# Redesigning a minibinder against the MYND-type domain-containing protein of *Blastocystis hominis*

The target is the MYND-type domain-containing protein from *Blastocystis hominis*.

Target sequence: MSAVRSCSNPLCGNTESRPGEFKKCSRCKSACYCSKKCQSAHWKNGHREECKPFVDESQKSAKSAERKSEASTEQTLMLQKECQTMYNNFEMASTDLSKLNLQLDTYKISMKKLTEIDESKDVFCRYGSMYMLHDHATAKQNLQEKMDRLNSKIESVSKQVKYFEKKYKDLEANLKEM

Starting design, the first template: MARFFKDLSRKQVMRLFRDFVKRQGIRVDEKSLELERPSENAFVFKFRDLDGEEYEVAVLRDEIGPEFLSKDEVQ

Here is the predicted structure of the unmutated complex.
């Protein structure tokens, strides 16, 4: 049973003579009008801000479910990317740490050899591609300073390794629960 | 690779020396500068800075070398 409706233009108010007589707004399908003039008047007088495209209830539910599925998939891809980044950073920091520890071992061997040299003798100390002559005490101090700086760098990089390792493992655990 | 150090000319060695003293902030007294070649394996620069401090700097043929060398190993 269809009821007759009134023109949605508040300034008009005419009522349908038969159900379905008035033309509906094609966008929202909620408003109806006795004439195109009334439709234009209502559009200008507020309907433009109120008019929402008609959405079928079954389509509405399907689109909501599709958006939730797409958001979950996007979140998974973002987490996978972040996990890969943290793993790559972990590998790079771990490689750097290994190189630093090898250099430290080299310095330890050099310190042992320096201690075996007569303290009254000058030694050539390496500065990149060049060697500069120093007295023994200065050479020992220079090597100790190099070792101290290297130990500080090792400590810093060790913390980076632990940070990246924890991050990628936490991300892996999150991805497994999805 | 270390090809540079095995075939170093005097010009190349001088360039390395000039770059080194610049990086160290050493102002070379040019009148004091002596370049020696004590062996086939080494060049040695002996000089003073502008404050009179004395220096010896060696360049070896091998690019990869120990952290320290005795004078005997350079000679």
């Amino acid at each position: 049973m269809s009821a007759v409706r009134s023109c949605s233009n508040p300034l008009c108010g005419n009522t349908e003579s038969r159900p379905g007589e008035f033309k509906k707004c094609s966008r929202c399908k909620s408003a109806c009008y006795c004439s195109k003039k009334c439709q234009s008047a209502h559009w200008k007088n507020g309907h433009r801000e109120e008019c929402k495209p008609f959405v079928d209830e079954s389509q509405k539910s399907a689109k909501s479910a599709e958006r939730k599925s797409e958001a979950s998939t996007e979140q998974t891809l973002m987490l996978q990317k972040e996990c890969q980044t943290m793993y790559n950073n972990f590998e790079m920091a771990s490689t750097d740490l290994s190189k630093l520890n090898l250099q430290l071992d080299t310095y330890k061997i050099s310190m042992k050899k320096l201690t075996e040299i007569d303290e009254s003798k000058d030694v050539f100390c390496r500065y990149g591609s060049m060697y500069m002559l120093h007295d023994h005490a200065t050479a020992k101090q220079n090597l100790q300073e190099k070792m101290d700086r290297l130990n500080s760098k090792i400590e810093s990089v060790s913390k980076q390794v632990k940070y990246f390792e924890k991050k990628y493992k936490d991300l892996e655990a999150n991805l497994k629960e999805m | 690779m270390a090809r540079f150090f095995k075939d170093l000319s005097r010009k190349q060695v001088m360039r390395l020396f000039r770059d080194f003293v610049k990086r160290q902030g050493i102002r070379v007294d040019e009148k004091s500068l002596e370049l020696e070649r004590p062996s086939e394996n080494a060049f040695v620069f002996k000089f003073r800075d502008l404050d009179g401090e004395e220096y010896e700097v060696a360049v070896l043929r091998d690019e990869i070398g120990p952290e320290f060398l005795s004078k005997d190993e350079v000679q």

Everything said here about structure and binding comes from computational prediction; none of it has been measured.

## Valine 57 to methionine, alanine 58 to serine, proline 66 to isoleucine

This design carries three mutations, two in the binder's third strand and one in the loop after it. Predicted affinity decreases greatly, so the starting design remains the template. Yet the modelled contacts survive. Met57 still lies against the target's Met130 and Met132, as Val57 did. Ser58 keeps both the contact with Phe124 and the backbone pairing with Tyr131. Ile66 keeps Pro66's backbone hydrogen bond to Tyr131 and adds one to Arg126. The contacts therefore do not explain the drop. One possibility is that the larger side chains at 57 and 58 fit less comfortably.

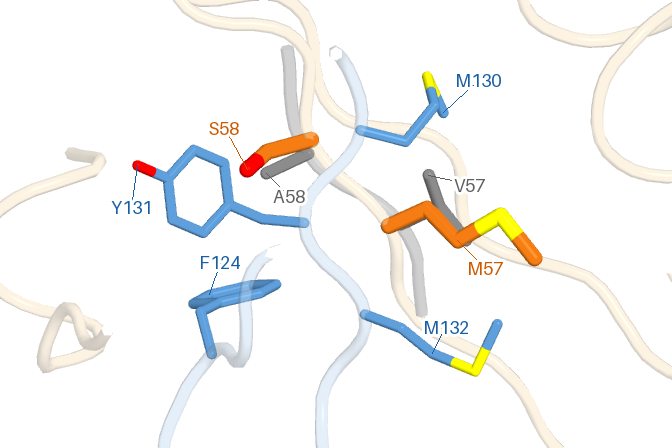
Valine 57 to methionine and alanine 58 to serine in the binder, near Phe124, Met130, Tyr131 and Met132 of the target; old side chains are gray, new ones orange and target residues blue. In every panel, a dashed line is a polar contact in that particular model; the description keeps to bonds found in a majority of the models.

## Leucine 60 to tyrosine, lysine 71 to arginine

One mutation sits at the end of strand 3, the other in the C-terminal loop. The design is superior to the template by the score, a plain gain, and both mutations are carried forward. Leu60 touches the target's Tyr131, and Tyr60 does the same with an aromatic ring. Lys71 lies against Phe124 and Leu133; Arg71 keeps only Leu133, and keeps the positive charge. The contact list does not show where the gain comes from, and the two mutations are not separated.

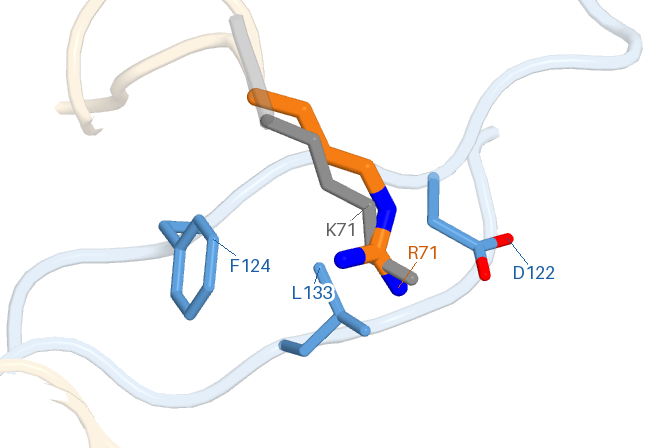
Lysine 71 to arginine in the binder, near Asp122, Phe124 and Leu133 of the target.

## Tyrosine 60 to proline, proline 66 to threonine

Here the new Tyr60 is replaced and the loop position 66 is revisited. Predicted affinity is essentially unchanged, and the template stays. Pro60 still rests against the target's Tyr131, and Thr66 still makes its backbone hydrogen bond to that same residue. Ile64 adds another backbone hydrogen bond to Tyr131, and Phe5 gains contact with Ser129. A likely reading is that contact with Tyr131 does not demand an aromatic side chain at position 60.

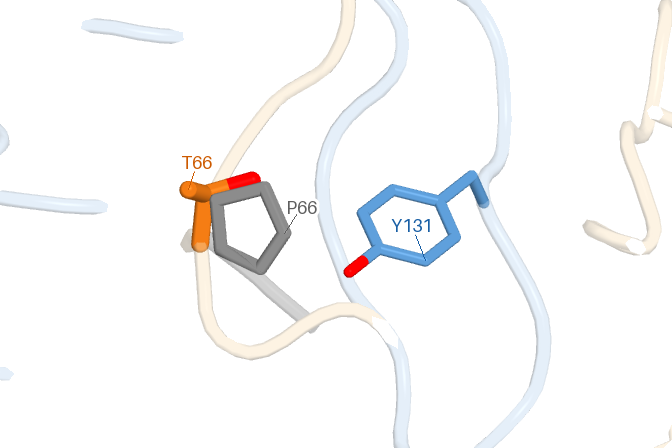
Proline 66 to threonine in the binder, near Tyr131 of the target.

## Valine 59 to alanine, arginine 71 to phenylalanine

This pair trims a strand 3 side chain and puts an aromatic ring in place of a charged one. The design is far inferior by the score, and the template is kept. In the template, Val59 packs against the target's Met130 and Arg71 against Leu133. The model of the variant is too uncertain to say what replaces either contact. Alanine offers less hydrophobic surface to Met130, and phenylalanine gives up a positive charge; either change, or both, could contribute.

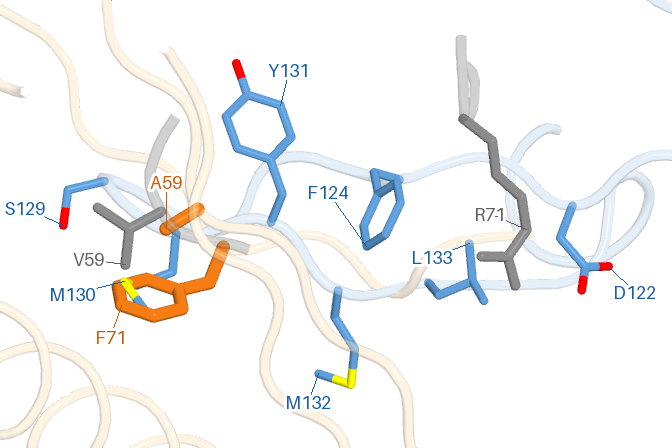
Valine 59 to alanine and arginine 71 to phenylalanine in the binder, laid onto the template's pose, near Asp122, Phe124, Ser129, Met130, Tyr131, Met132 and Leu133 of the target.

## Proline 66 to aspartate, phenylalanine 68 to valine, serine 70 to threonine

All three mutations fall in the loop after strand 3. Predicted affinity increases plainly, and this design becomes the new template. Asp66 keeps the backbone hydrogen bond to the target's Tyr131 and adds a salt bridge with Lys113. Phe68 covers Ser110, Lys113, Leu114 and Ile117; the smaller Val68 keeps Lys113 and Leu114 and gains a backbone hydrogen bond to Lys113. Thr70 contacts Ile117, where Ser70 had only a loose brush with Phe124. Elsewhere, Asp62 forms a salt bridge with Arg126, Glu67 gains a backbone hydrogen bond to Ser110, and Phe17 touches Met130. The added polar contacts may help jointly, but no single mutation can claim the gain.

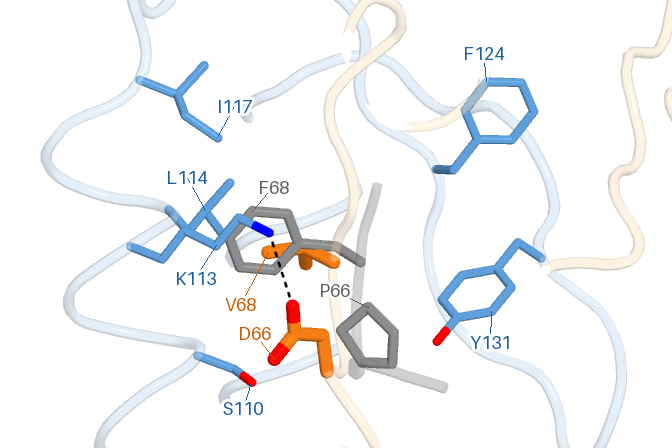
Proline 66 to aspartate and phenylalanine 68 to valine in the binder, near Ser110, Lys113, Leu114, Ile117, Phe124 and Tyr131 of the target.

## Phenylalanine 20 to tyrosine, arginine 71 to valine

One mutation is in helix 1, the other in the C-terminal loop. By the score this design is far inferior, and the template stands. Phe20 sits among the target's Tyr127, Met130 and Met132, while Arg71 lies against Leu133. No reliable placement emerges for the variant, so its contacts cannot be compared. Tyrosine brings a polar hydroxyl to a largely hydrophobic patch, and valine removes a positive charge; the design does not show which matters more.

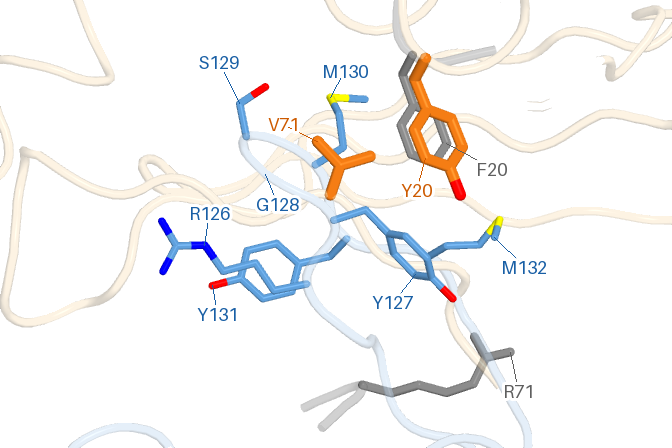
Phenylalanine 20 to tyrosine and arginine 71 to valine in the binder, laid onto the template's pose, near Arg126, Tyr127, Gly128, Ser129, Met130, Tyr131 and Met132 of the target.

## Alanine 2 to glycine, tyrosine 60 to proline, aspartate 66 to threonine

These mutations touch the N-terminus, the end of strand 3 and the following loop. Predicted affinity holds level, and the template is retained. Residue 2 has no lasting contact with the target in either version. Pro60 keeps its place against Tyr131. Thr66 loses the salt bridge with Lys113 but hydrogen-bonds to Ser110 and keeps the backbone hydrogen bond to Tyr131. The model also loses Asp62's salt bridge with Arg126 and Phe17's contact with Met130. Thr66's new polar contact may offset part of what is lost.

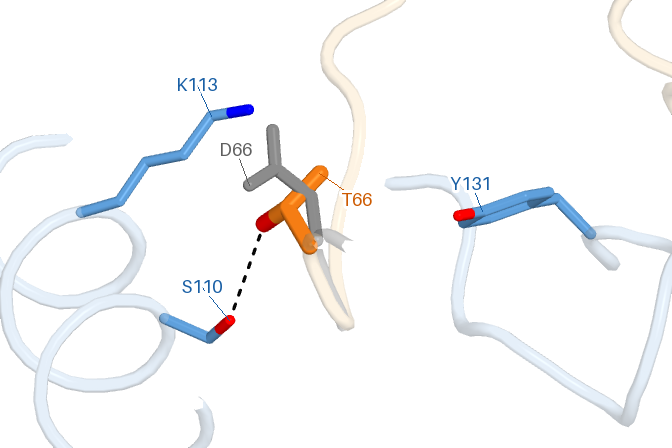
Aspartate 66 to threonine in the binder, near Ser110, Lys113 and Tyr131 of the target.

## Methionine 1 to glutamine, glycine 65 to valine

This design changes the first residue and a loop glycine. It scores level with the template, which is not replaced. Residue 1 makes no stable contact before or after. Gly65 gives a backbone hydrogen bond to the target's Arg126; Val65 loses it and only grazes Thr106 and Arg126. That single hydrogen bond is probably not decisive.

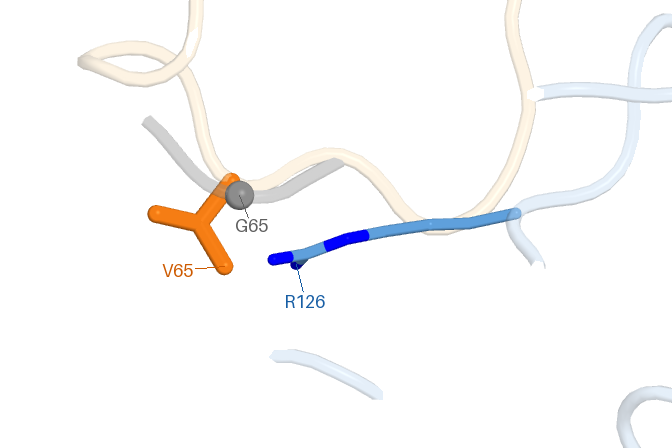
Glycine 65 to valine in the binder, near Arg126 of the target.

## Leucine 8 to methionine, aspartate 66 to threonine

Position 66 is changed again, now alongside a residue near the N-terminus. There is no real change in predicted affinity, and the template continues. Residue 8 has no steady target contact either way. Thr66 loses the salt bridge with Lys113 and keeps the backbone hydrogen bond to Tyr131, this time without a bond to Ser110. Val68 gains contact with Ser110, while Arg71 loses Leu133. The negative charge at 66 seems dispensable.

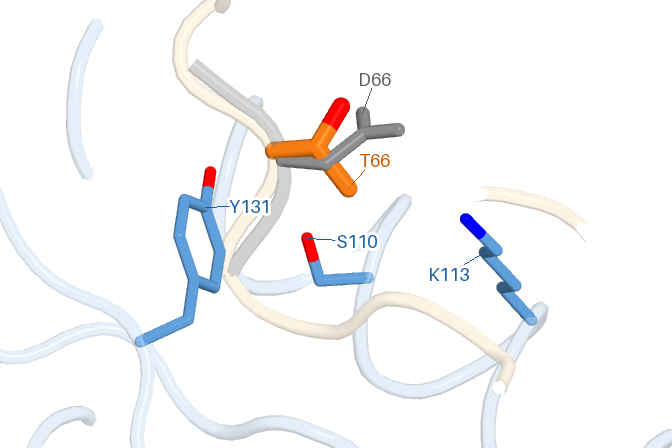
Aspartate 66 to threonine in the binder, near Ser110, Lys113 and Tyr131 of the target.

## Alanine 2 to glycine, valine 59 to isoleucine

The strand 3 mutation here enlarges a hydrophobic side chain. The score does not distinguish this design from the template, which stays. Ile59 packs against the target's Met130 just as Val59 does, though Phe17 loses its own contact with Met130. Residue 2 remains away from the target. Isoleucine is also hydrophobic, which probably explains why it is tolerated.

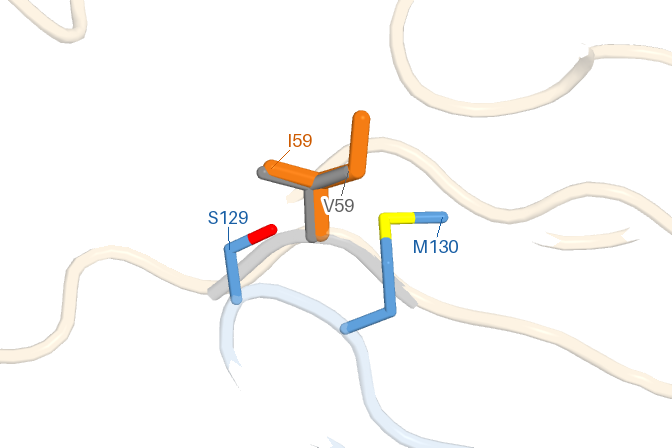
Valine 59 to isoleucine in the binder, near Ser129 and Met130 of the target.

## Phenylalanine 45 to tyrosine, glutamate 67 to asparagine, glutamate 73 to isoleucine

This design alters strand 2 and removes two negative charges from the C-terminal loop. Predicted affinity falls sharply, leaving the template in place. Glu67 touches the target's Tyr107, Ser110, Arg126 and Leu143 and forms salt bridges with Arg126 and Lys146. Asn67 keeps Tyr107, a hydrogen bond to Ser110 and the backbone pairing with Arg126, but no salt bridge. Ile73 loses Glu73's salt bridge with Lys113, while Tyr45 settles on Met130. The whole pose also shifts. Losing negative charge opposite basic residues is a plausible cause, though the three mutations are not separated.

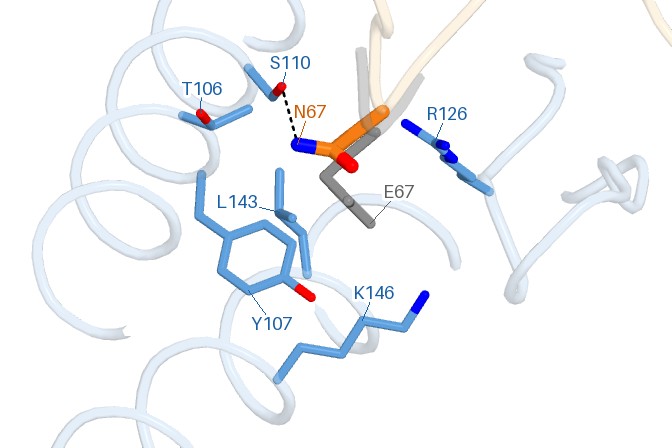
Glutamate 67 to asparagine in the binder, near Thr106, Tyr107, Ser110, Arg126, Leu143 and Lys146 of the target.

## Phenylalanine 20 to proline, alanine 58 to glycine

Both mutations shrink a side chain, one in helix 1 and one in strand 3. The design is inferior by a wide margin, and the template is unchanged. Pro20 keeps the target's Met130 but loses Tyr127 and Met132. Gly58 loses Phe124 while holding the backbone pairing with Tyr131. Val21 and Gln24 pick up Met130 and Tyr127, but Phe17 and Val59 both lose Met130. The loss of hydrophobic surface likely contributes, with the share of each mutation unknown.

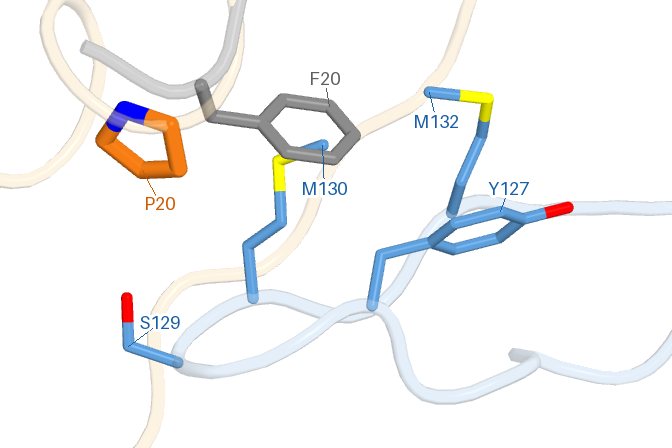
Phenylalanine 20 to proline in the binder, near Tyr127, Ser129, Met130 and Met132 of the target.

## Leucine 16 to arginine, phenylalanine 45 to isoleucine, glutamate 56 to alanine

These mutations span helix 1, strand 2 and strand 3. Predicted affinity stays where it was, as does the template. Arg16 rests on the target's Ser129 and Met130, which Leu16 only skims. Ile45 drops Phe45's faint contact with Met130. Ala56 retains Glu56's contacts with Phe124 and Leu133, including the backbone pairing with Leu133, and Arg71 gains a salt bridge with Asp122. The charge of Glu56 appears unimportant.

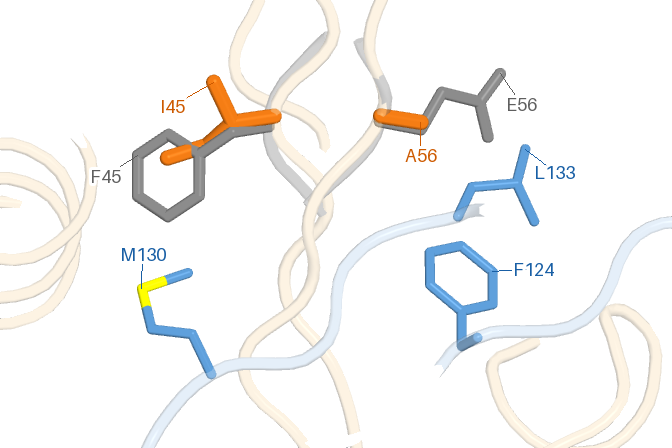
Glutamate 56 to alanine and phenylalanine 45 to isoleucine in the binder, near Phe124, Met130 and Leu133 of the target.

## Glutamate 67 to aspartate, threonine 70 to valine

The charge at 67 is preserved here on a shorter side chain, while 70 loses its hydroxyl. Predicted affinity drops heavily, and the template holds. Asp67 keeps the target's Tyr107, the backbone pairing and the salt bridge with Arg126, but loses Lys146, Leu143 and Ser110. Val70 still touches Ile117. Aspartate's shorter reach may be the problem, although the change at 70 cannot be excluded.

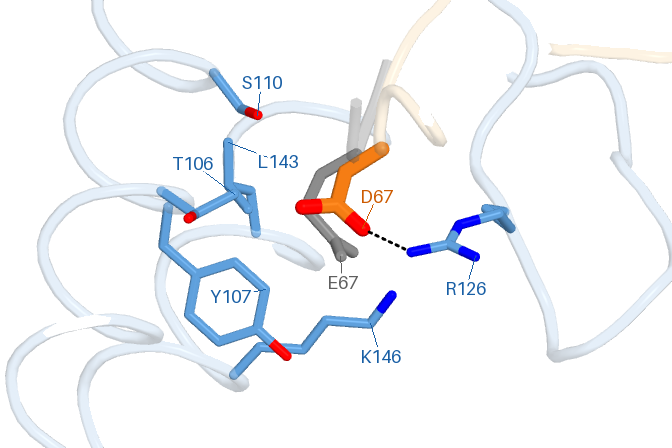
Glutamate 67 to aspartate in the binder, near Thr106, Tyr107, Ser110, Arg126, Leu143 and Lys146 of the target.

## Methionine 1 to glutamine, valine 57 to threonine, aspartate 62 to arginine

The last residue named here reverses its charge. This design matches the template by the score and does not displace it. Thr57 keeps the target's Met132 but loses Met130. Arg62 gives up the salt bridge with Arg126 and places like charge nearby. Residue 1 stays uninvolved. The Asp62 salt bridge is probably not essential.

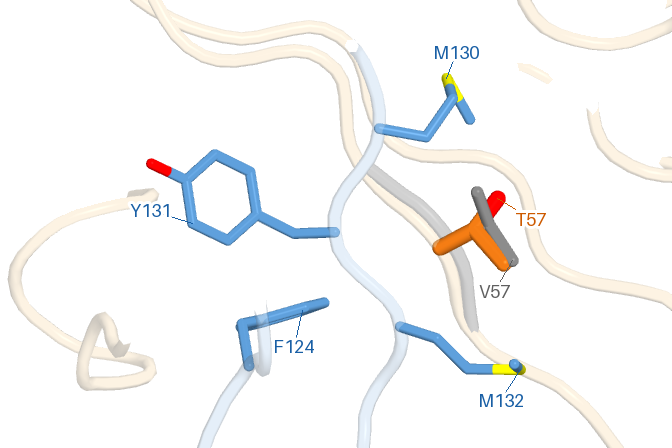
Valine 57 to threonine in the binder, near Phe124, Met130, Tyr131 and Met132 of the target.

## The best design

The best design overall is the one with aspartate 66, valine 68 and threonine 70, which also carries tyrosine 60 and arginine 71. It is far superior to the starting design by the score.

Final design: MARFFKDLSRKQVMRLFRDFVKRQGIRVDEKSLELERPSENAFVFKFRDLDGEEYEVAVYRDEIGDEVLTRDEVQ

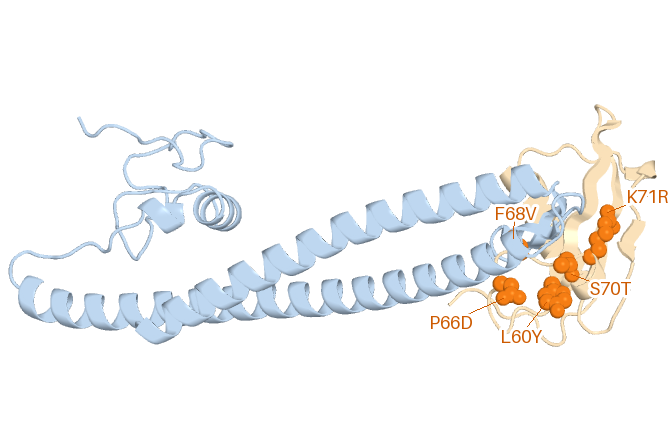
The whole final complex, with the target in pale blue, the binder in pale orange and the side chains that differ from the start as orange spheres.

## What this target wants from a binder

The predictions favor a hydrophobic strand 3 laid along the target's Phe124 to Leu133 stretch, with backbone pairing to Tyr131 and Leu133. Position 59 suits valine or isoleucine against Met130; alanine appears only in a much weaker pair. Position 57 accepts valine or threonine, while methionine there came with a large loss alongside serine 58. Keeping alanine at 58 is the cautious choice, since serine and glycine each appear in poor designs, never alone.

In helix 1, phenylalanine 20 is the safest choice facing Tyr127, Met130 and Met132. Tyrosine and proline both accompany large losses, again with other mutations present.

In the C-terminal loop, glutamate 67 has the strongest case: it reaches Arg126 and Lys146, and both asparagine and aspartate coincide with large drops. Arginine suits 71, where phenylalanine and valine occur in failing pairs. Valine 68 and threonine 70 belong to an improved trio, but their separate worth is untested.

Positions 60, 62, 65 and 66 look forgiving, as does the side chain at 56. What to avoid, on this evidence, is shrinking the hydrophobic contacts with Met130 or removing the acidic side chain that faces Arg126 and Lys146.